# Reading a minibinder's interface with a MarR family regulator

The target, a MarR family transcriptional regulator from Anaerococcus (possibly one domain of it): MLKFEEYMPFATSKAAKIMNDAFNNVVLKYGLTRSQCIAMYYINSVGSTNQKDLAKQMNIRESTMTGLLDRMERDDLIERKPDIEDMRRKSISLSKKGVEELNNISHVSEEFIKEASIKIDDESIGIFHKVLDQMVESVLEWQDNKIKSLE

The starting design, a 68-residue minibinder: MTPDYVVLEELKARLRVIRDAGPLDRPALARLYREYGVFADRNLFAFTEADSQLDNRIAARFKAVSAR

Predicted starting complex, target first:
Amino acid sequence: MLKFEEYMPFATSKAAKIMNDAFNNVVLKYGLTRSQCIAMYYINSVGSTNQKDLAKQMNIRESTMTGLLDRMERDDLIERKPDIEDMRRKSISLSKKGVEELNNISHVSEEFIKEASIKIDDESIGIFHKVLDQMVESVLEWQDNKIKSLE
Amino acid sequence: MTPDYVVLEELKARLRVIRDAGPLDRPALARLYREYGVFADRNLFAFTEADSQLDNRIAARFKAVSAR
Repeated sequence: MLKFEEYMPFATSKAAKIMNDAFNNVVLKYGLTRSQCIAMYYINSVGSTNQKDLAKQMNIRESTMTGLLDRMERDDLIERKPDIEDMRRKSISLSKKGVEELNNISHVSEEFIKEASIKIDDESIGIFHKVLDQMVESVLEWQDNKIKSLE
Repeated sequence: MTPDYVVLEELKARLRVIRDAGPLDRPALARLYREYGVFADRNLFAFTEADSQLDNRIAARFKAVSAR
């Protein structure tokens, strides 16, 4: 009988939440949230984007992105301008403050990644990725087969 | 997110206090909106459509109070 804590999806969800909260707690000291940092990273990497593409990159709903962008605009982290090529959407880019804030916390992101893996050798990291990939593949195959058996 | 409705009702009550004070306390409003934003952003990746619609309504309420 599986213990609840050993249930694989619960264990991975719990671990992700703990690590994400740790990062969030640190960047909050710089006046930022983890979600804002992720959004700023994506916007900076492409220079200019739109709400639909950004939501897709962050794997969240467009309606969810609306709230995040409103908060980021209020905090002067982004600028939104009408898109000349498609007037139904707005172009999103980092403000000057947004660029400065991203630069201020870039070392936090680098430290987080380094510290999370510093006691783990490359072989173990590789095995971890393979295990995660296999678990996802297995669950998706199970989902497809299960749904077909119920149709 | 599955927002705790008790937490959300507390935030709404605090917003009403700020709204109903004599002169509008803009720093308090900004602090409250920031507190809400931290809560919302922490849970952002787990939002359902209902959570997102609630988030949008809360933002609209803050904007309405700020416009007074």

The site is mostly helical. It offers hydrophobic side chains (Leu28, Ile38, Met58, Ile60, Leu68), hydroxyl groups (Thr33, Ser35, Ser63, Thr64, Thr66) and charges (including Asp21, Arg61, Asp70, Arg71, Arg74 and Asp75). The binder meets it with its second and third helices and the loop between them.

All structures and binding effects here are computed rather than measured, and they may be mistaken. Each design makes substitutions in the baseline, the best binder so far, and is compared with it.

## 1. Asp55Glu

Q: The binder's Asp55, in helix 3, forms a salt bridge with target Arg71. Is Asp55Glu predicted to favour binding or disfavour it?

A: It strongly disfavours it in the model, and no reliable bound pose emerges. Glutamate keeps the charge but adds a methylene group, which suggests that reach matters here. The baseline stays.

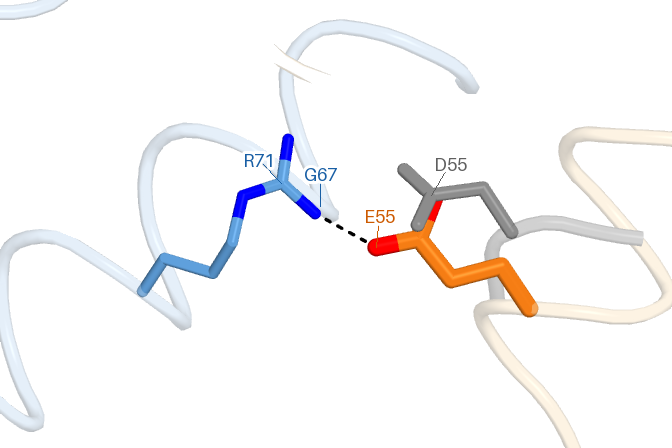
Asp55Glu beside target Gly67 and Arg71, with the old side chain in gray, the new one in orange and target residues in blue. In every panel, a dashed line is a polar contact in that particular model; a bond that most other predictions lack is treated as absent in the text.

## 2. Tyr33Trp/Arg42Ala

Q: In helix 2, Tyr33 rests against target Arg71 and Arg74, while Arg42 pairs with target Asp21 and hydrogen-bonds to Asn25. What happens to predicted affinity with Tyr33Trp/Arg42Ala?

A: Predicted affinity holds about steady, so the baseline is unchanged. Trp33 lies against Arg74 alone, and Ala42 makes no lasting contact. Arg42's polar links seem dispensable, unless the tryptophan offsets their loss.

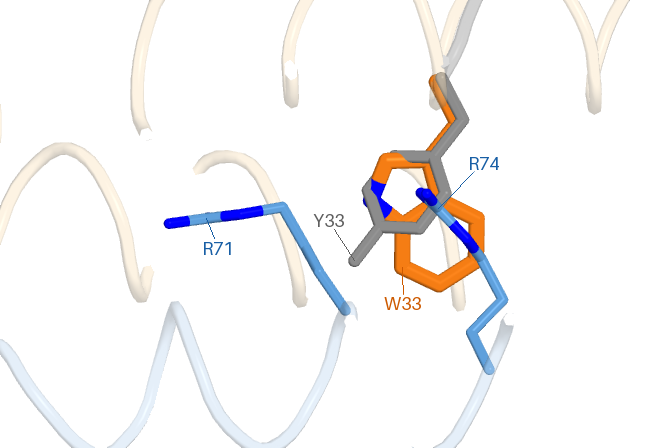
Tyr33Trp with target Arg71 and Arg74.

## 3. Val38Ile/Asp55Tyr

Q: Val38, in helix 2, touches target Leu28, and Asp55 pairs with target Arg71. What happens to binding in the Val38Ile/Asp55Tyr variant?

A: It likely drops steeply, and the model cannot place the binder with confidence. Trading the salt bridge for a bulky ring could explain this, though the isoleucine may contribute. Neither is kept.

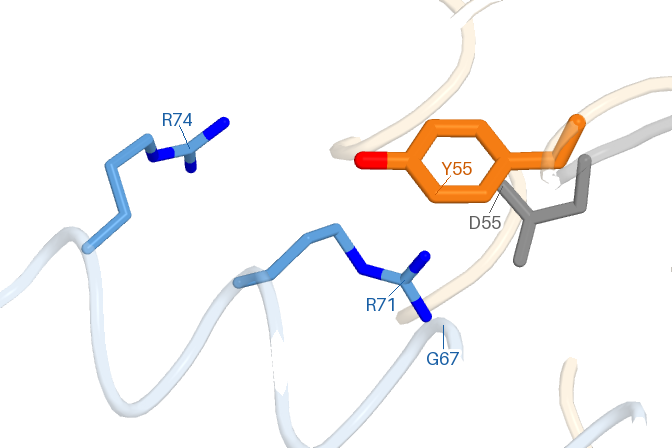
Asp55Tyr near target Gly67, Arg71 and Arg74.

## 4. Arg34Lys/Leu44Val

Q: In helix 2, Arg34 hydrogen-bonds to the backbone of target Gly31, and Leu44 nestles against target Ile60, Thr64 and Leu68. If Arg34Lys/Leu44Val were made, would it be expected to lose grip?

A: No, its predicted grip stays about the same. Lys34 keeps the backbone bond and adds a salt bridge to target Asp75, while the shorter Val44 reaches only Thr64. A gain and a loss may cancel. The baseline stands.

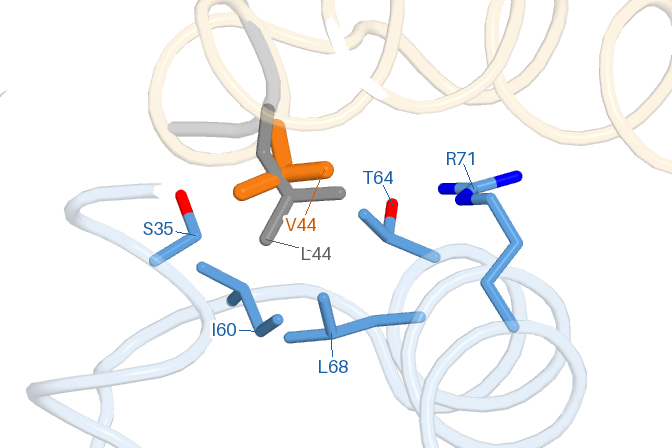
Leu44Val among target Ile60, Thr64 and Leu68.

## 5. Arg42Lys/Arg61Glu

Q: Arg42 bonds to target Asp21 and Asn25, whereas the binder's Arg61, in helix 3, has no stable partner on the target. Does the model find that Arg42Lys/Arg61Glu favours binding or disfavours it?

A: It favours it, by prediction, and both substitutions enter the baseline. Lys42 only grazes Asp21 and Glu61 makes no steady contact, so contacts do not explain the gain. Less positive charge might suit a site with several arginines, but neither substitution can be credited alone.

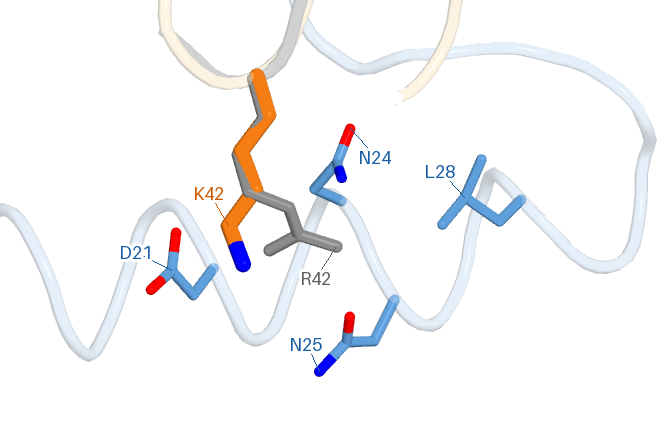
Arg42Lys near target Asp21, Asn24, Asn25 and Leu28.

## 6. Asp41Arg/Asn56Tyr

Q: Asp41, in helix 2, hydrogen-bonds to target Thr33, bonds through its backbone to Ser35 and forms a salt bridge with Arg71. Asn56, in helix 3, touches target Thr66. How does computed affinity respond to Asp41Arg/Asn56Tyr?

A: Computed affinity falls sharply, with no trustworthy pose, and the pair is dropped. A positive charge at 41 would plausibly repel Arg71, although the tyrosine's share is unknown.

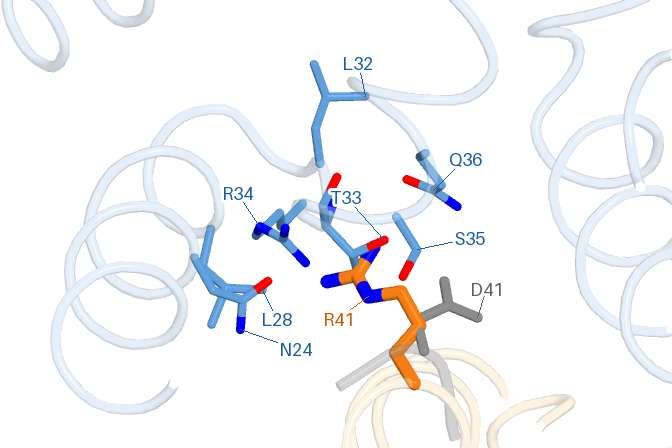
Asp41Arg near target Thr33, Ser35 and Gln36, with the variant laid onto the earlier design's pose.

## 7. Phe45Gly

Q: Phe45, at the end of helix 2, sits against target Ser35, Ile38, Met58 and Ile60. What is expected of binding in the Phe45Gly variant?

A: It likely goes down. Gly45 scarcely reaches Ile60, and the binder's Asp41 loses its packing on Ser35. Removing the ring probably leaves the hydrophobic patch uncovered, and glycine may also loosen the helix. Phe45 stays.

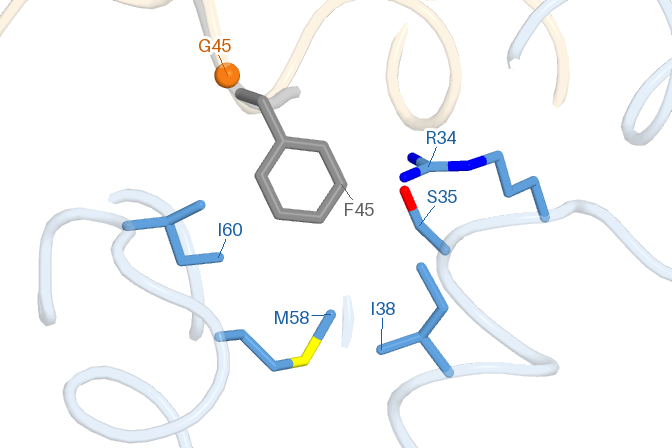
Phe45Gly facing target Ser35, Ile38, Met58 and Ile60.

## 8. Phe45Tyr/Asp55Gly

Q: Phe45 covers that same patch, and Asp55 holds target Arg71. Would Phe45Tyr/Asp55Gly be predicted to lose grip?

A: Yes, its modelled grip loosens greatly, and its position on the target is uncertain. Every change at 55 so far has accompanied such a drop, so glycine is a reasonable suspect, and tyrosine at 45 cannot be judged separately. The baseline remains.

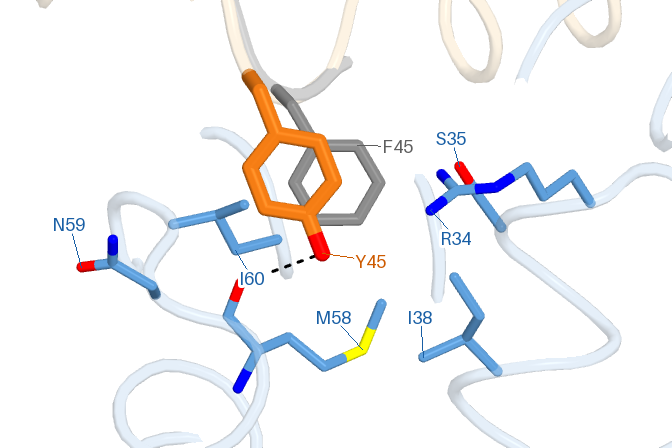
Phe45Tyr near target Ser35, Ile38, Met58 and Ile60.

## 9. Ser66Glu

Q: Ser66, late in helix 3, just brushes target Arg74. Should we expect Ser66Glu to favour binding or disfavour it?

A: Neither, the prediction suggests. Glu66 does form a salt bridge with Arg74, but at the interface's edge, water probably competes for both charges. It is not carried forward.

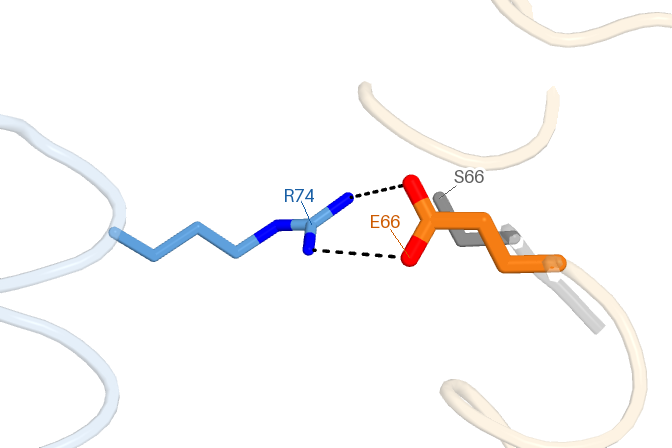
Ser66Glu with target Arg74.

## 10. Ala59Ile

Q: Ala59, in helix 3, makes no consistent contact with the target. What happens to modelled affinity when Ala59Ile is introduced?

A: Modelled affinity rises, and Ile59 joins the baseline. It lies against target Gly67 and Asp70. The larger nonpolar side chain probably fills space that alanine left open along the target helix.

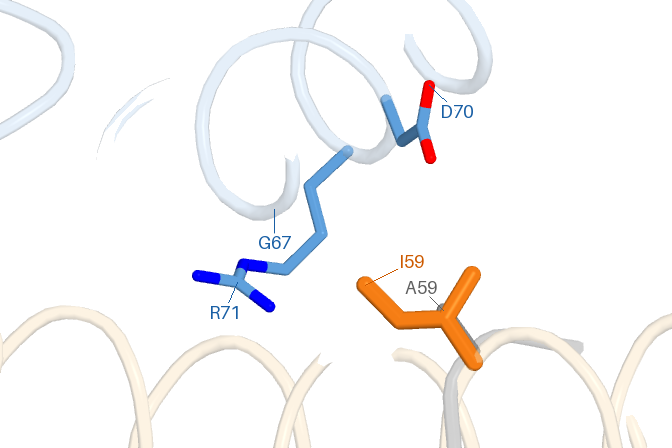
Ala59Ile against target Gly67, Asp70 and Arg71.

## 11. Phe47Asn

Q: Phe47, in the loop between helices 2 and 3, leans on target Thr64. Where does predicted binding go in the Phe47Asn variant?

A: It likely goes down. Asn47 only skims target Arg61 and Thr64, and a new salt bridge from binder Arg34 to target Asp75 does not compensate. A small amide seems unable to replace the ring's packing, so Phe47 is retained.

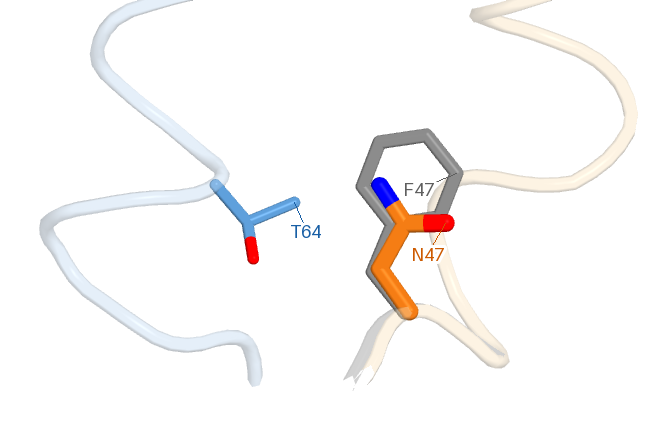
Phe47Asn beside target Thr64.

## 12. Arg16Asp

Q: Arg16, in helix 1, has no steady contact with the target. Would Arg16Asp lose grip in the model?

A: No, its predicted grip tightens, and this becomes the baseline. Asp16 also makes no contact. Elsewhere, binder Tyr33 gains hydrogen bonds to target Asp75 and the Arg71 backbone, while Ile59 slips off Gly67. The effect appears indirect, perhaps through overall charge or a small shift in pose.

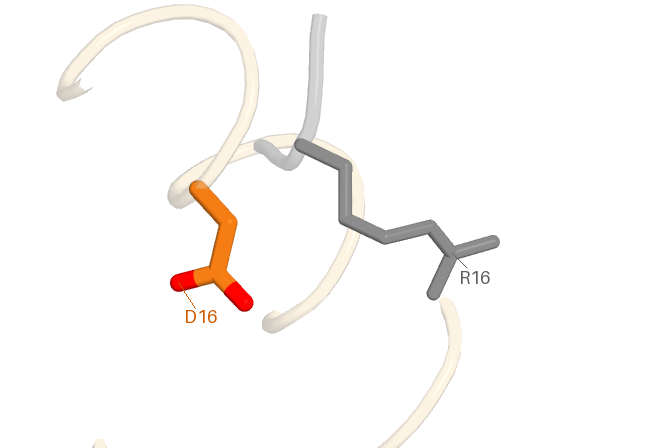
Arg16Asp, with no target residue close enough to be drawn.

## 13. Arg34Leu

Q: In this baseline, Arg34 hydrogen-bonds to the backbone of target Leu28. Is Arg34Leu computed to favour binding or disfavour it?

A: It heavily disfavours it in the prediction and is discarded. Leu34 finds no stable partner, binder Tyr33 loses target Asp75, and binder Tyr36 loses its hydrogen bond to target Arg71. Since lysine was tolerated in design 4, this position seems to need a long, positive hydrogen-bond donor.

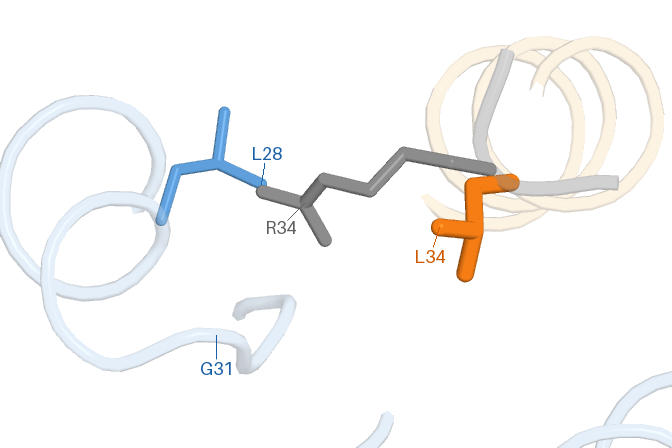
Arg34Leu near target Leu28 and Gly31.

## 14. Phe45Glu

Q: Phe45 now rests on target Met58 and Ile60. What does Phe45Glu do to predicted affinity?

A: Predicted affinity falls a long way. Glu45 forms a salt bridge with the target's Arg34 and still touches Ile60, but Met58 is lost, as are the binder's Tyr33 and Tyr36 bonds to target Asp75 and Arg71, respectively. A carboxylate probably suits this hydrophobic patch poorly, even with a partner. The baseline keeps Phe45.

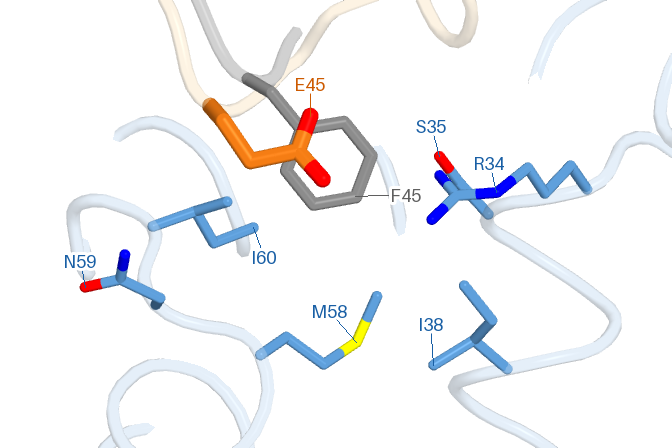
Phe45Glu among target Arg34, Ile38, Met58 and Ile60.

## 15. Ser52Glu

Q: Ser52, in helix 3, fits against target Ser63 and Thr64 and hydrogen-bonds to Thr64. How is binding expected to change in the Ser52Glu variant?

A: It likely goes down, so Ser52 stays. Glu52 bonds to target Arg61, Ser63 and Thr64, but binder Glu49 loses its links to Arg61 and Ser63, and Phe47 leaves Thr64. The longer side chain seems to take over its neighbours' partners.

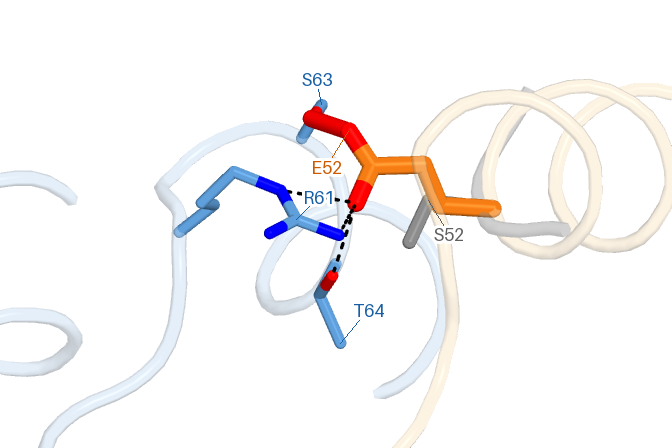
Ser52Glu with target Arg61, Ser63 and Thr64.

## 16. Asp41Thr

Q: Asp41 ties together target Thr33, Ser35 and Arg71. If Asp41Thr were made, would its predicted grip suffer?

A: Yes, its predicted grip loosens severely, and no dependable pose is found. Threonine can hydrogen-bond but cannot form the salt bridge. Together with design 6, this suggests that the carboxylate matters. Asp41 is kept.

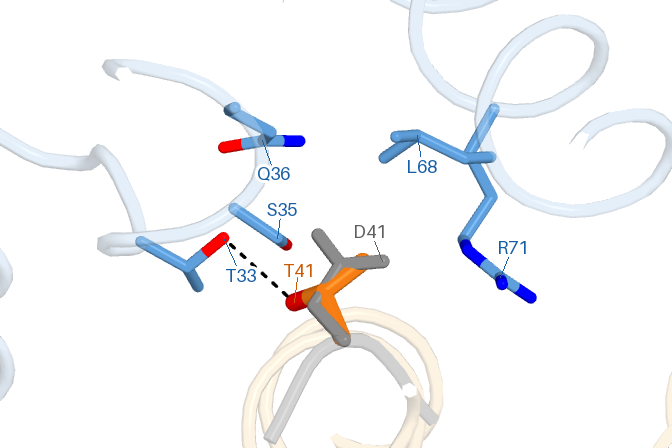
Asp41Thr near target Thr33, Ser35 and Arg71.

## What this target wants

The best binder is design 12, carrying Arg16Asp/Arg42Lys/Ala59Ile/Arg61Glu. It is predicted to bind far better than the start, with a confidently modelled interface.

Its sequence: MTPDYVVLEELKARLDVIRDAGPLDRPALARLYREYGVFADKNLFAFTEADSQLDNRIIAEFKAVSAR

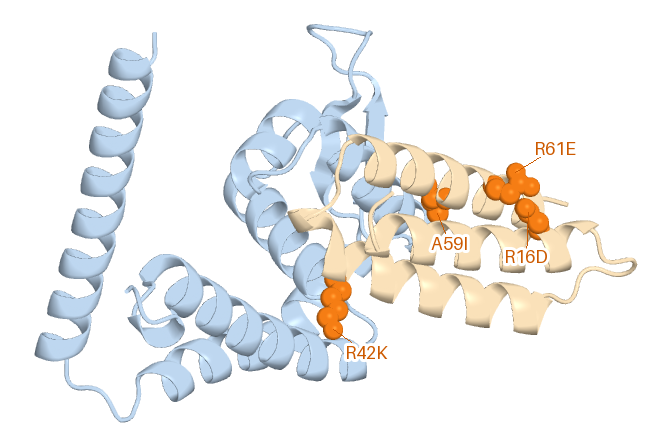
The final complex, with the target in pale blue, the binder in pale orange and side chains that differ from the start as orange spheres.

The predictions favour aspartates at binder positions 41 and 55, both paired with target Arg71. They favour hydrophobic bulk from Phe45 over target Met58 and Ile60, Phe47 on Thr64, and Ile59 beside Asp70 and Arg71. Binder position 34 appears to need arginine or lysine to reach the target backbone, and a small serine at 52 leaves room for Glu49 and Phe47.

Tryptophan at 33, alanine at 42 and valine at 44 seem tolerated, though each was tried only in a pair. Replacing arginines outside the interface with acidic residues may help, for reasons that remain uncertain.

The predictions argue against lengthening Asp55, removing the charge at 34 or 41, and swapping either interface phenylalanine for a small or polar residue. They also caution against chasing salt bridges: new ones from binder positions 45, 52 and 66 bring no predicted gain.